The starting design is an 85-residue minibinder that sets helices, strands and loops against a largely hydrophobic surface of triosephosphate isomerase from Malassezia. All structures and binding outcomes here are computed predictions, with no affinity measurements behind them.

The target sequence is: MGAASDPVPRRRLVGTSLKMYFDLHRTQEYAQSVTELTNALRDFPPRDAAGKQALDLFVIPDFVSIMSVRAQLDACTSNFWVGAQDTFDQDAGAYTGEVSARTLAQAGCRLVEIGHAERRALFGETDDTVASKAAAVVRHRMIPLVCIGEVTFPGEDVELAERECWQQVRPVLEAVPDDAEVVLAYEPVTLRALRTSWP

The starting binder sequence is: MTDEELDELLERNLEALREANPGAEIILLNDDESYRRLARRVARPDVRDVLMLPPSPDGNVIVFSIIFDDGRVELFVYRIRFRRR

Structure prediction before any mutation:
Amino acid sequence: MGAASDPVPRRRLVGTSLKMYFDLHRTQEYAQSVTELTNALRDFPPRDAAGKQALDLFVIPDFVSIMSVRAQLDACTSNFWVGAQDTFDQDAGAYTGEVSARTLAQAGCRLVEIGHAERRALFGETDDTVASKAAAVVRHRMIPLVCIGEVTFPGEDVELAERECWQQVRPVLEAVPDDAEVVLAYEPVTLRALRTSWP
Amino acid sequence: MTDEELDELLERNLEALREANPGAEIILLNDDESYRRLARRVARPDVRDVLMLPPSPDGNVIVFSIIFDDGRVELFVYRIRFRRR
């Protein structure tokens, strides 16, 4: 998050999660197609006056696909990140079935998606859980990609939307060092409706 | 999968996008001009957002959504090509 422009500047990050839509082979085909498309685009992502990429690109596959997708993305001519769909908040221990942020960093992840609406709805993630996961992500020098969502609303009350986003963001900011980079990913009610109609 | 079946899948995805995004312009990413058009959109001052949509369940397209300050939407659609076995 850009500290000088907070709270809600628009993203320099463009990418998507593959959720649990694909098997291994479809994930490989998707990553190959993303690589081919990105390399066919001339001057994309565009570069700013200092020569820096104006957008950071990413894809977030399932845990099993992370290392293979990372290797496939090495063929991109631009910088293209891989991320993880979740992490546990402890580095190690008797947490059978969980995946440590330490391991994700070693696997080559640059960011970790946390607080996804599906995880909140299906698996009981709370703002406090999201905050402890964000701390683990930052501890291992990755970027927490924190999912936030507006409550259903006509879309004209900016003050209400701001309060709802702040309630989700505040525990994360309190859990990480003041200078940590945190990226927010949110879906306004209108945009969320468009994505839901995309089955 | 035959070429005809792949074309039908693409058309189904395009229909779903049109239904979900009434009034949106859909641009197929299939030539140099369409690629340059997408690349230029990111730099425009009147572009509010650039999004990459999650994959559809059939996984046959990659979609970038360009949202303008005035609410217009352009959808850039890249067809994923299956490797024949």
């Amino acid at each position: 998050m850009g500290a000088a422009s907070d709270p809600v500047p628009r993203r320099r990050l463009v990418g998507t999660s593959l959720k649990m839509y694909f098997d291994l082979h479809r994930t490989q085909e998707y990553a190959q197609s993303v690589t081919e498309l990105t390399n066919a685009l001339r001057d994309f992502p565009p570069r700013d006056a200092a020569g820096k990429q104006a957008l950071d690109l990413f894809v977030i596959p399932d845990f099993v696909s992370i290392m293979s997708v990372r290797a496939q993305l090495d063929a991109c001519t631009s910088n293209f990140w891989v991320g993880a769909q979740d992490t546990f908040d402890q580095d190690a221990g008797a947490y059978t079935g969980e995946v440590s942020a330490r391991t994700l960093a070693q696997a080559g992840c640059r960011l970790v998606e946390i607080g996804h609406a599906e995880r909140r709805a299906l698996f009981g993630e709370t703002d406090d859980t999201v905050a402890s996961k964000a701390a683990a992500v930052v501890r291992h020098r990755m970027i927490p990609l924190v999912c936030i969502g507006e409550v259903t609303f006509p879309g004209e009350d900016v003050e209400l939307a701001e309060r709802e986003c702040w309630q989700q963001v505040r525990p994360v900011l309190e859990a990480v060092p003041d200078d940590a980079e945190v990226v927010l990913a949110y879906e306004p009610v209108t945009l969320r409706a468009l994505r839901t109609s995309w089955p | 999968m035959t070429d005809e079946e792949l074309d039908e899948l693409l058309e189904r995805n395009l229909e779903a996008l049109r239904e979900a995004n009434p009034g949106a312009e859909i641009i197929l990413l299939n030539d140099d001009e369409s690629y340059r058009r997408l690349a230029r959109r990111v730099a425009r001052p009147d572009v509010r957002d650039v999004l990459m949509l999650p994959p559809s369940p059939d996984g046959n397209v990659i979609v970038f959504s360009i949202i303008f300050d005035d609410g217009r939407v352009e959808l850039f659609v890249y067809r994923i090509r299956f490797r024949r076995r």

The binder's first helix rests on the target's Ser197 and Trp198, and its second covers Leu41, Phe44 and Pro46. Its strands lie across the target's Val14, Tyr30, Ser33 and Leu37, while its loops reach Phe22, Arg26 and Glu29. Every change is made to the binder, and each variant is compared with the reference, the best design so far.

What do D49K and I62F together do to binding? They are predicted to impair it. In the binder's third strand, Ile62 sits against the target's Tyr30, Ser33, Val34 and Leu37, and phenylalanine loses Ser33. In the second strand, lysine gives up Asp49's faint contact with the target's Arg10. Binder Arg85 gains a hydrogen bond to target His25, but a poorly fitting ring or the reversed charge may outweigh it. Neither change is kept.

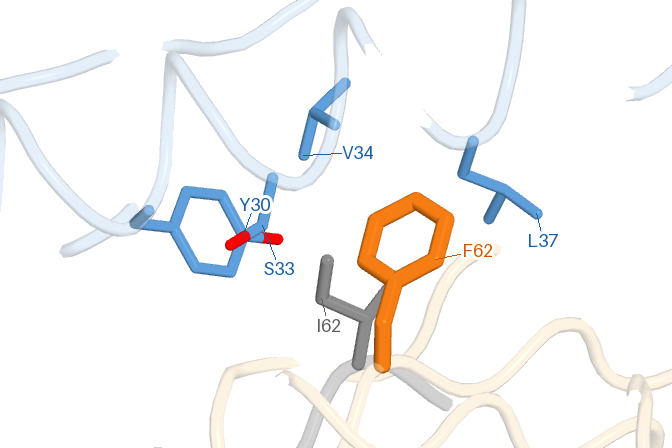
I62F beside the target's Tyr30, Ser33, Val34 and Leu37, with the old side chain gray, the new one orange and target residues blue. The close-ups each come from a single predicted structure, whose polar contacts are dashed; the discussion ignores those that don't recur across predictions.

Are L29M and D49K likely to make the binder stickier? No, predicted binding is about unchanged, and the reference stays. Loop residue Leu29 only grazes the target's Leu37, whereas flexible methionine settles against it. Lys49 again finds no lasting partner. Its tolerance here casts suspicion on I62F in the previous variant, although methionine could be masking a cost.

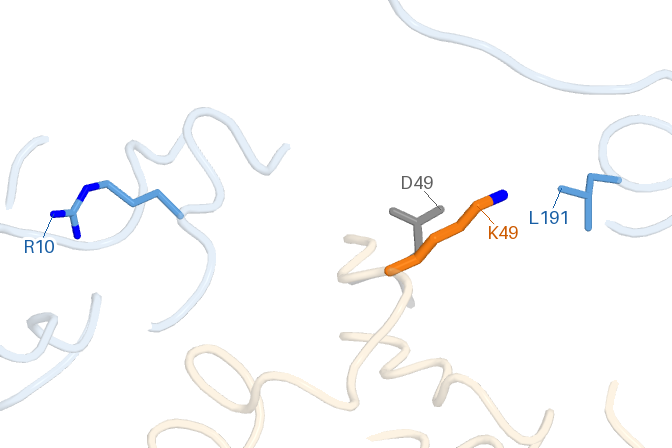
D49K near the target's Arg10 and Leu191.

Is the variant with Y35L and L51Y better, worse or the same? It is predicted to bind better. In the second helix, Tyr35 lies on the target's Ala40 and Leu41, and the smaller leucine keeps only Leu41. In the second strand, Leu51 brushes the target's Val14 and Arg195, and tyrosine brushes only Val14. The gains appear elsewhere: binder Asn21 and Leu53 meet target Thr196, and binder Phe64 reaches target Leu37. The binder may be seating more comfortably, though neither change can be credited alone. Both enter the reference.

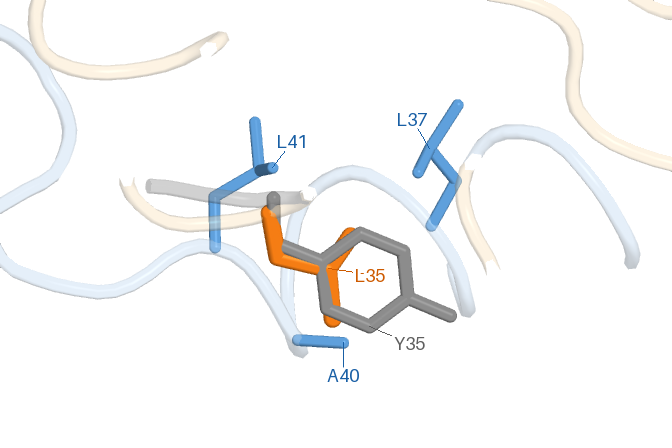
Y35L beside the target's Leu37, Ala40 and Leu41.

Does L17K reduce the binder's hold? No, the modelled hold is about the same. Leu17, in the first helix, leans on the target's Trp198, while charged lysine has no steady contact. Binder Asn13, Ala16 and Asn21 also let go of target Trp198, Pro199 and Thr196, respectively. This helix apparently contributes little to the interface. The reference keeps leucine.

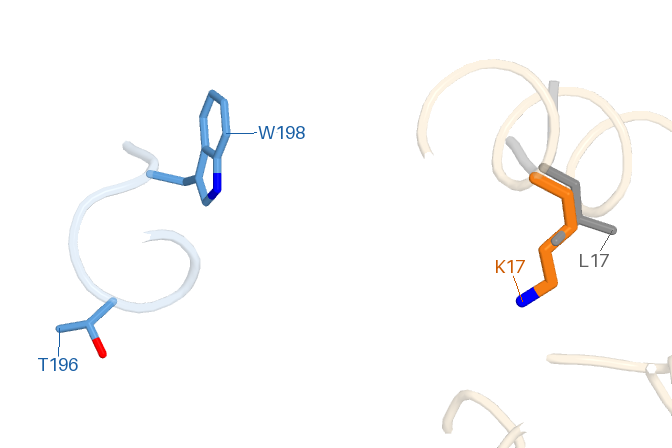
L17K near the target's Thr196 and Trp198.

What effect does L38Y have on binding? It is predicted to impair it severely. Leu38, in the second helix, rests on the target's Leu41, and tyrosine touches Phe44 as well. However, binder Asn21 and Leu53 lose target Thr196, and binder Arg83 loses a backbone hydrogen bond to target Glu29. A large ring with a polar tip may fit this hydrophobic spot badly enough to disturb distant contacts. Leu38 stays.

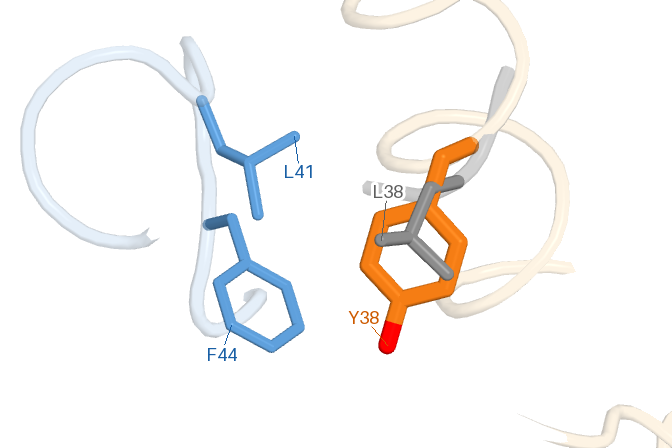
L38Y beside the target's Leu41 and Phe44.

Should V42I make the binder stickier? No, predicted binding hardly moves. Val42, further along the same helix, makes a backbone hydrogen bond to the target's Arg12 and nestles against Pro46 and Leu55. Isoleucine preserves these and adds Phe44, while binder Arg83 loses its bond to target Glu29. The site seems to accept an extra carbon without rewarding it, and valine remains.

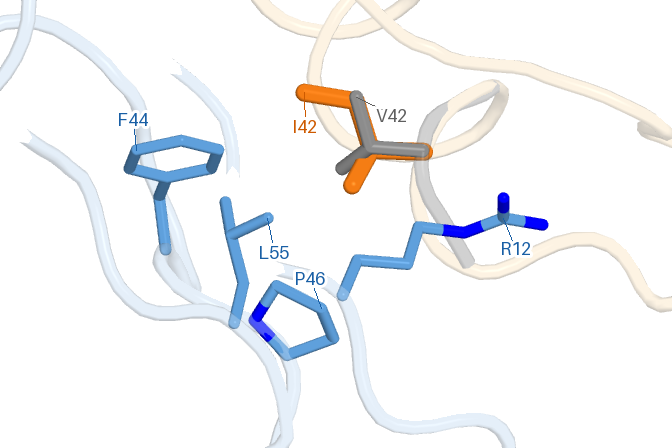
V42I among the target's Arg12, Phe44, Pro46 and Leu55.

How does F82W compare with the reference? Its predicted binding is better. Phe82, in the binder's tail, lies against the target's Arg26 and Glu29. Tryptophan keeps both and extends to Phe22 and Tyr30, so its broader ring plausibly covers aromatic surface that phenylalanine cannot reach. The improvement comes even though binder Pro54 and Val63 lose their links to target Trp198. F82W joins Y35L and L51Y in the reference.

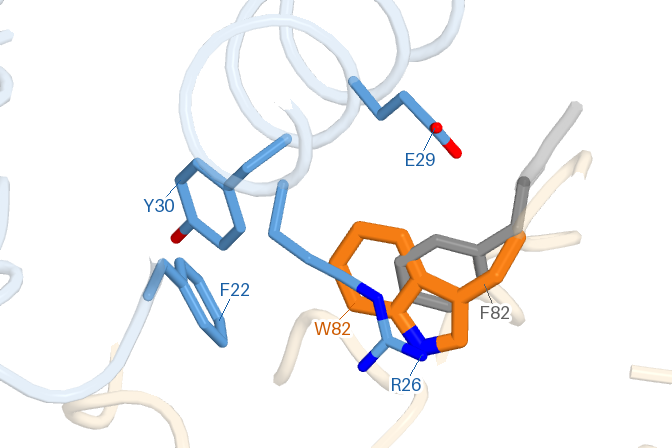
F82W among the target's Phe22, Arg26, Glu29 and Tyr30.

Does V73I loosen the hold? No, the computed hold is essentially unaffected. Position 73, in the binder's fourth strand, has no lasting contact with the target as either valine or isoleucine. So conservative a swap away from the interface has little to act on, and it is not kept.

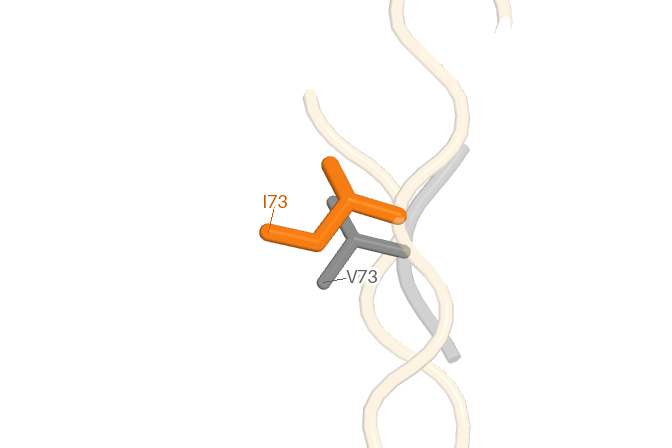
V73I, with no target residue close enough to be drawn.

What happens to binding with G59T and I80V? It is predicted to weaken. Loop residue Ile80 touches the target's Tyr30 and Ser33, and the shorter valine keeps only Ser33. In another loop, Gly59 has no steady partner, whereas Thr59 forms a backbone hydrogen bond to the target's Arg26, as does binder Pro57. Those bonds may fail to repay the reduced hydrophobic bulk, but this pair alone cannot settle the cause. The reference stands.

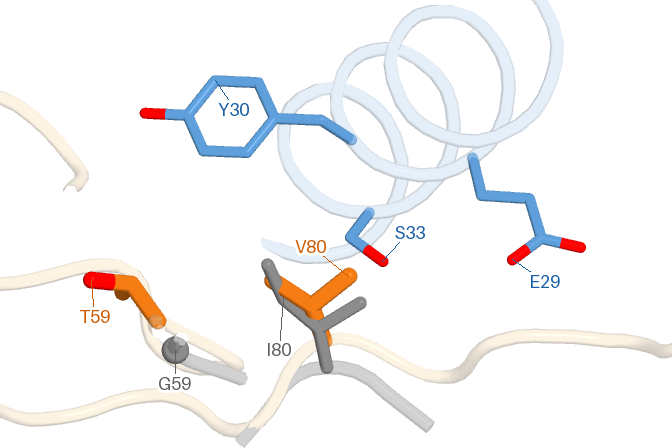
I80V and G59T, with the target's Glu29, Tyr30 and Ser33.

Are P54Y and R83F likely to give a stickier binder? No, it is predicted to be far less sticky. Loop residue Pro54 skims the target's Thr16, Ser17 and Trp198, while tyrosine hydrogen-bonds to Glu187. In the tail, Phe83 keeps Arg83's backbone bond to the target's Glu29 and also presses against that residue. Yet the whole binder shifts: its Val42, Val50 and Met52 lose target Leu55, Arg12 and Tyr30, respectively. Replacing a rigid proline with a long aromatic side chain could cause this, though R83F may share the blame. Both are dropped.

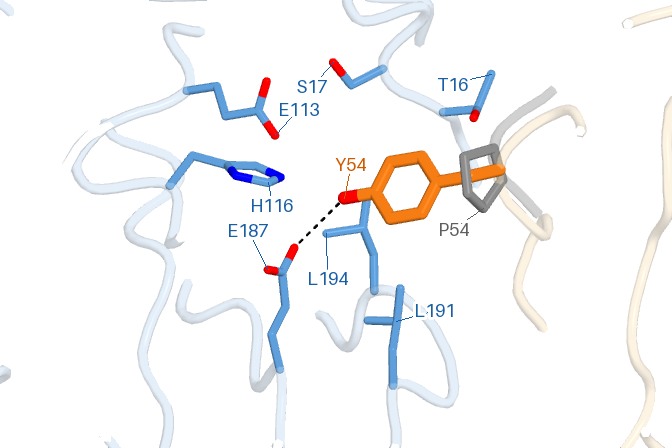
P54Y near the target's Thr16, Ser17, Glu113, His116 and Glu187.

Is the variant with L6N and G59T better, worse or the same? Its predicted binding is about the same. Position 6, in the first helix, stays clear of the target as leucine or asparagine. Thr59 this time rests on the target's Trp198, and binder Leu35 picks up target Ala40. Threonine thus looks tolerable at position 59, which points toward I80V as the earlier problem. The reference is unchanged.

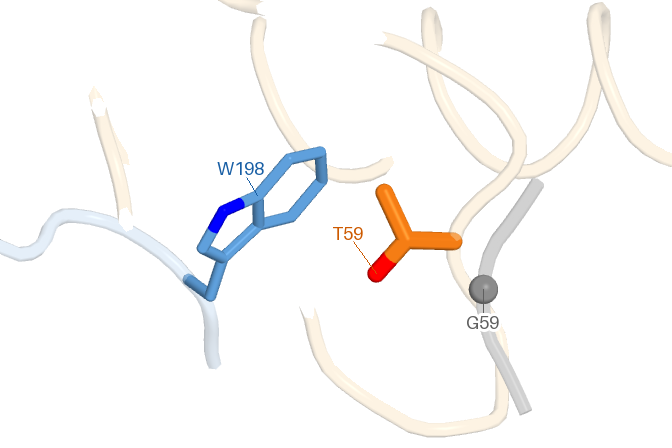
G59T beside the target's Trp198.

Do D32F and P55I reduce the hold? Yes, the predicted hold is greatly reduced. Position 32, in the second helix, has no steady target contact before or after. Loop residue Pro55 sits on the target's Leu18 and Phe22, and isoleucine adds Tyr21 and Tyr30. Meanwhile, binder Met52 loses target Tyr30, and binder Leu29 loses target Leu37. Isoleucine may alter the loop and crowd out Met52, or removing a charged aspartate may unsettle the helix. Neither change is kept.

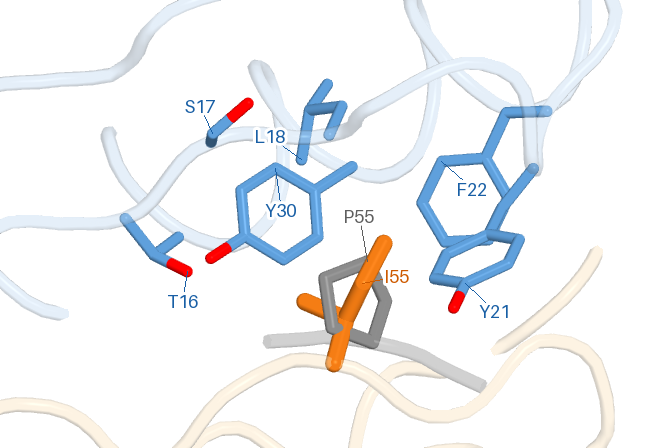
P55I among the target's Leu18, Tyr21, Phe22 and Tyr30.

What do V42I and V61Y do to binding? Together they are predicted to impair it. Ile42 keeps the target's Arg12, Phe44 and Leu55 but loses Pro46. In the third strand, tyrosine forfeits Val61's light touch on the target's Trp198. Binder Arg44 gains a backbone bond to target Arg12, and binder Pro45 meets target Pro7. Since V42I was neutral on an earlier reference, the bulky Tyr61 is the likelier cause, though the contacts do not show why. Both valines stay.

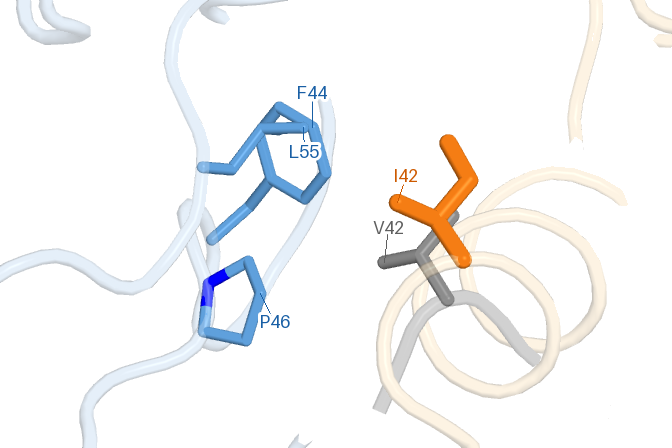
V42I beside the target's Phe44, Pro46 and Leu55.

Would A16G and D58E make the binder stickier? No, binding is expected to stay much the same. Glycine removes Ala16's marginal contact with the target's Pro199, and loop position 58 has no steady partner with either acidic residue. Binder Val42 loses its backbone bond to target Arg12 without evident cost. Both changed positions seem peripheral, and the reference stays.

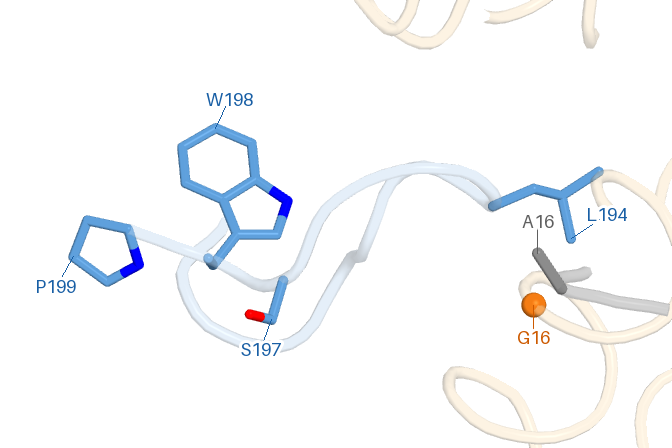
A16G near the target's Leu194, Ser197, Trp198 and Pro199.

How does I80V fare on its own? It is predicted to bind worse. This time valine touches both of Ile80's target partners, Tyr30 and Ser33, so losing Tyr30 cannot be the general explanation. Binder Trp82 loses target Phe22, target Tyr21 trades binder Pro57 for Pro55, and binder Ala16 and Pro54 gain links to target Trp198. Isoleucine's extra carbon probably fills this site more snugly and may help position the nearby tryptophan. Ile80 is retained.

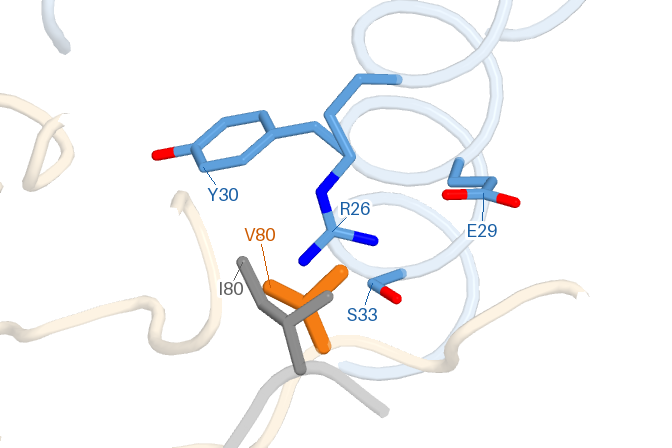
I80V beside the target's Arg26, Glu29, Tyr30 and Ser33.

Does F64V weaken the hold? No, the modelled hold is about unaffected. Phe64, in the third strand, spans the target's Val14 and Leu37, and valine keeps neither contact. Binder Leu35 gains target Ala40, while binder Arg44 and Val47 gain contacts with target Arg12. These may compensate, or the ring may matter less than its position suggests. The reference keeps phenylalanine.

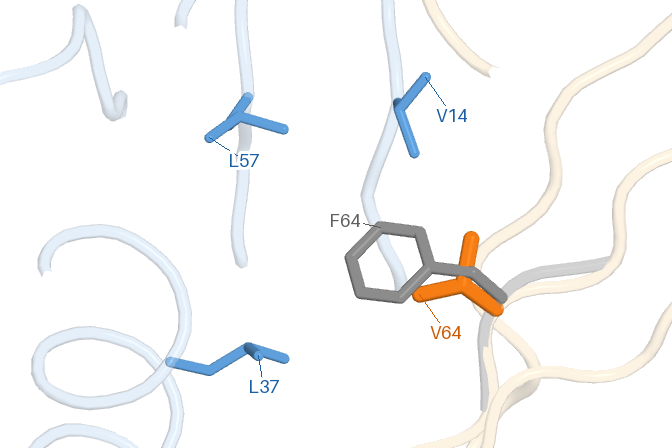
F64V near the target's Val14, Leu37 and Leu57.

The best design overall carries Y35L, L51Y and F82W, and it is predicted to bind far better than the starting design.

Its sequence is: MTDEELDELLERNLEALREANPGAEIILLNDDESLRRLARRVARPDVRDVYMLPPSPDGNVIVFSIIFDDGRVELFVYRIRWRRR

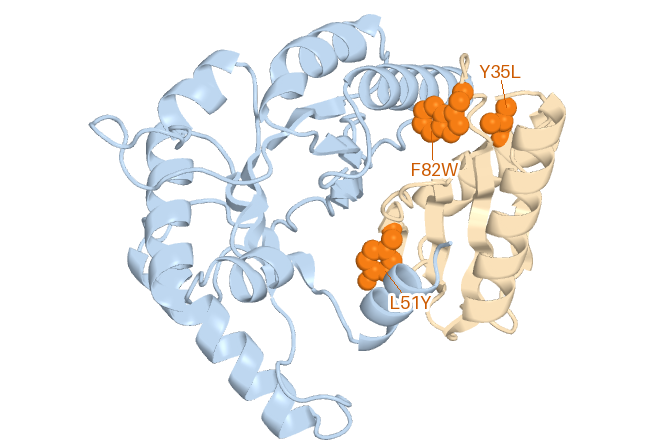
The whole final complex, with the target pale blue, the binder pale orange and the side chains that differ from the start as orange spheres.

For this target, the predictions favor closely fitted hydrophobic side chains along the surface from Phe22 and Tyr30 to Leu41 and Phe44. Binder position 82 benefits from tryptophan's broad ring, and position 80 prefers isoleucine to valine. Position 38 suits leucine, while 42 accepts valine or isoleucine. Leu35 and Tyr51 are favored as a pair. Ile62, Pro54 and Pro55 are worth preserving, with Met52 against the target's Tyr30, although the evidence for those three positions comes from paired changes.

The predictions argue against tyrosine at binder position 38 and, less certainly, against aromatic rings at 54, 61 and 62. They are more forgiving in the first helix and at positions 58, 59, 64 and 73. Extra contacts at a changed residue are a poor guide by themselves, since several variants gain them while disturbing the fit elsewhere.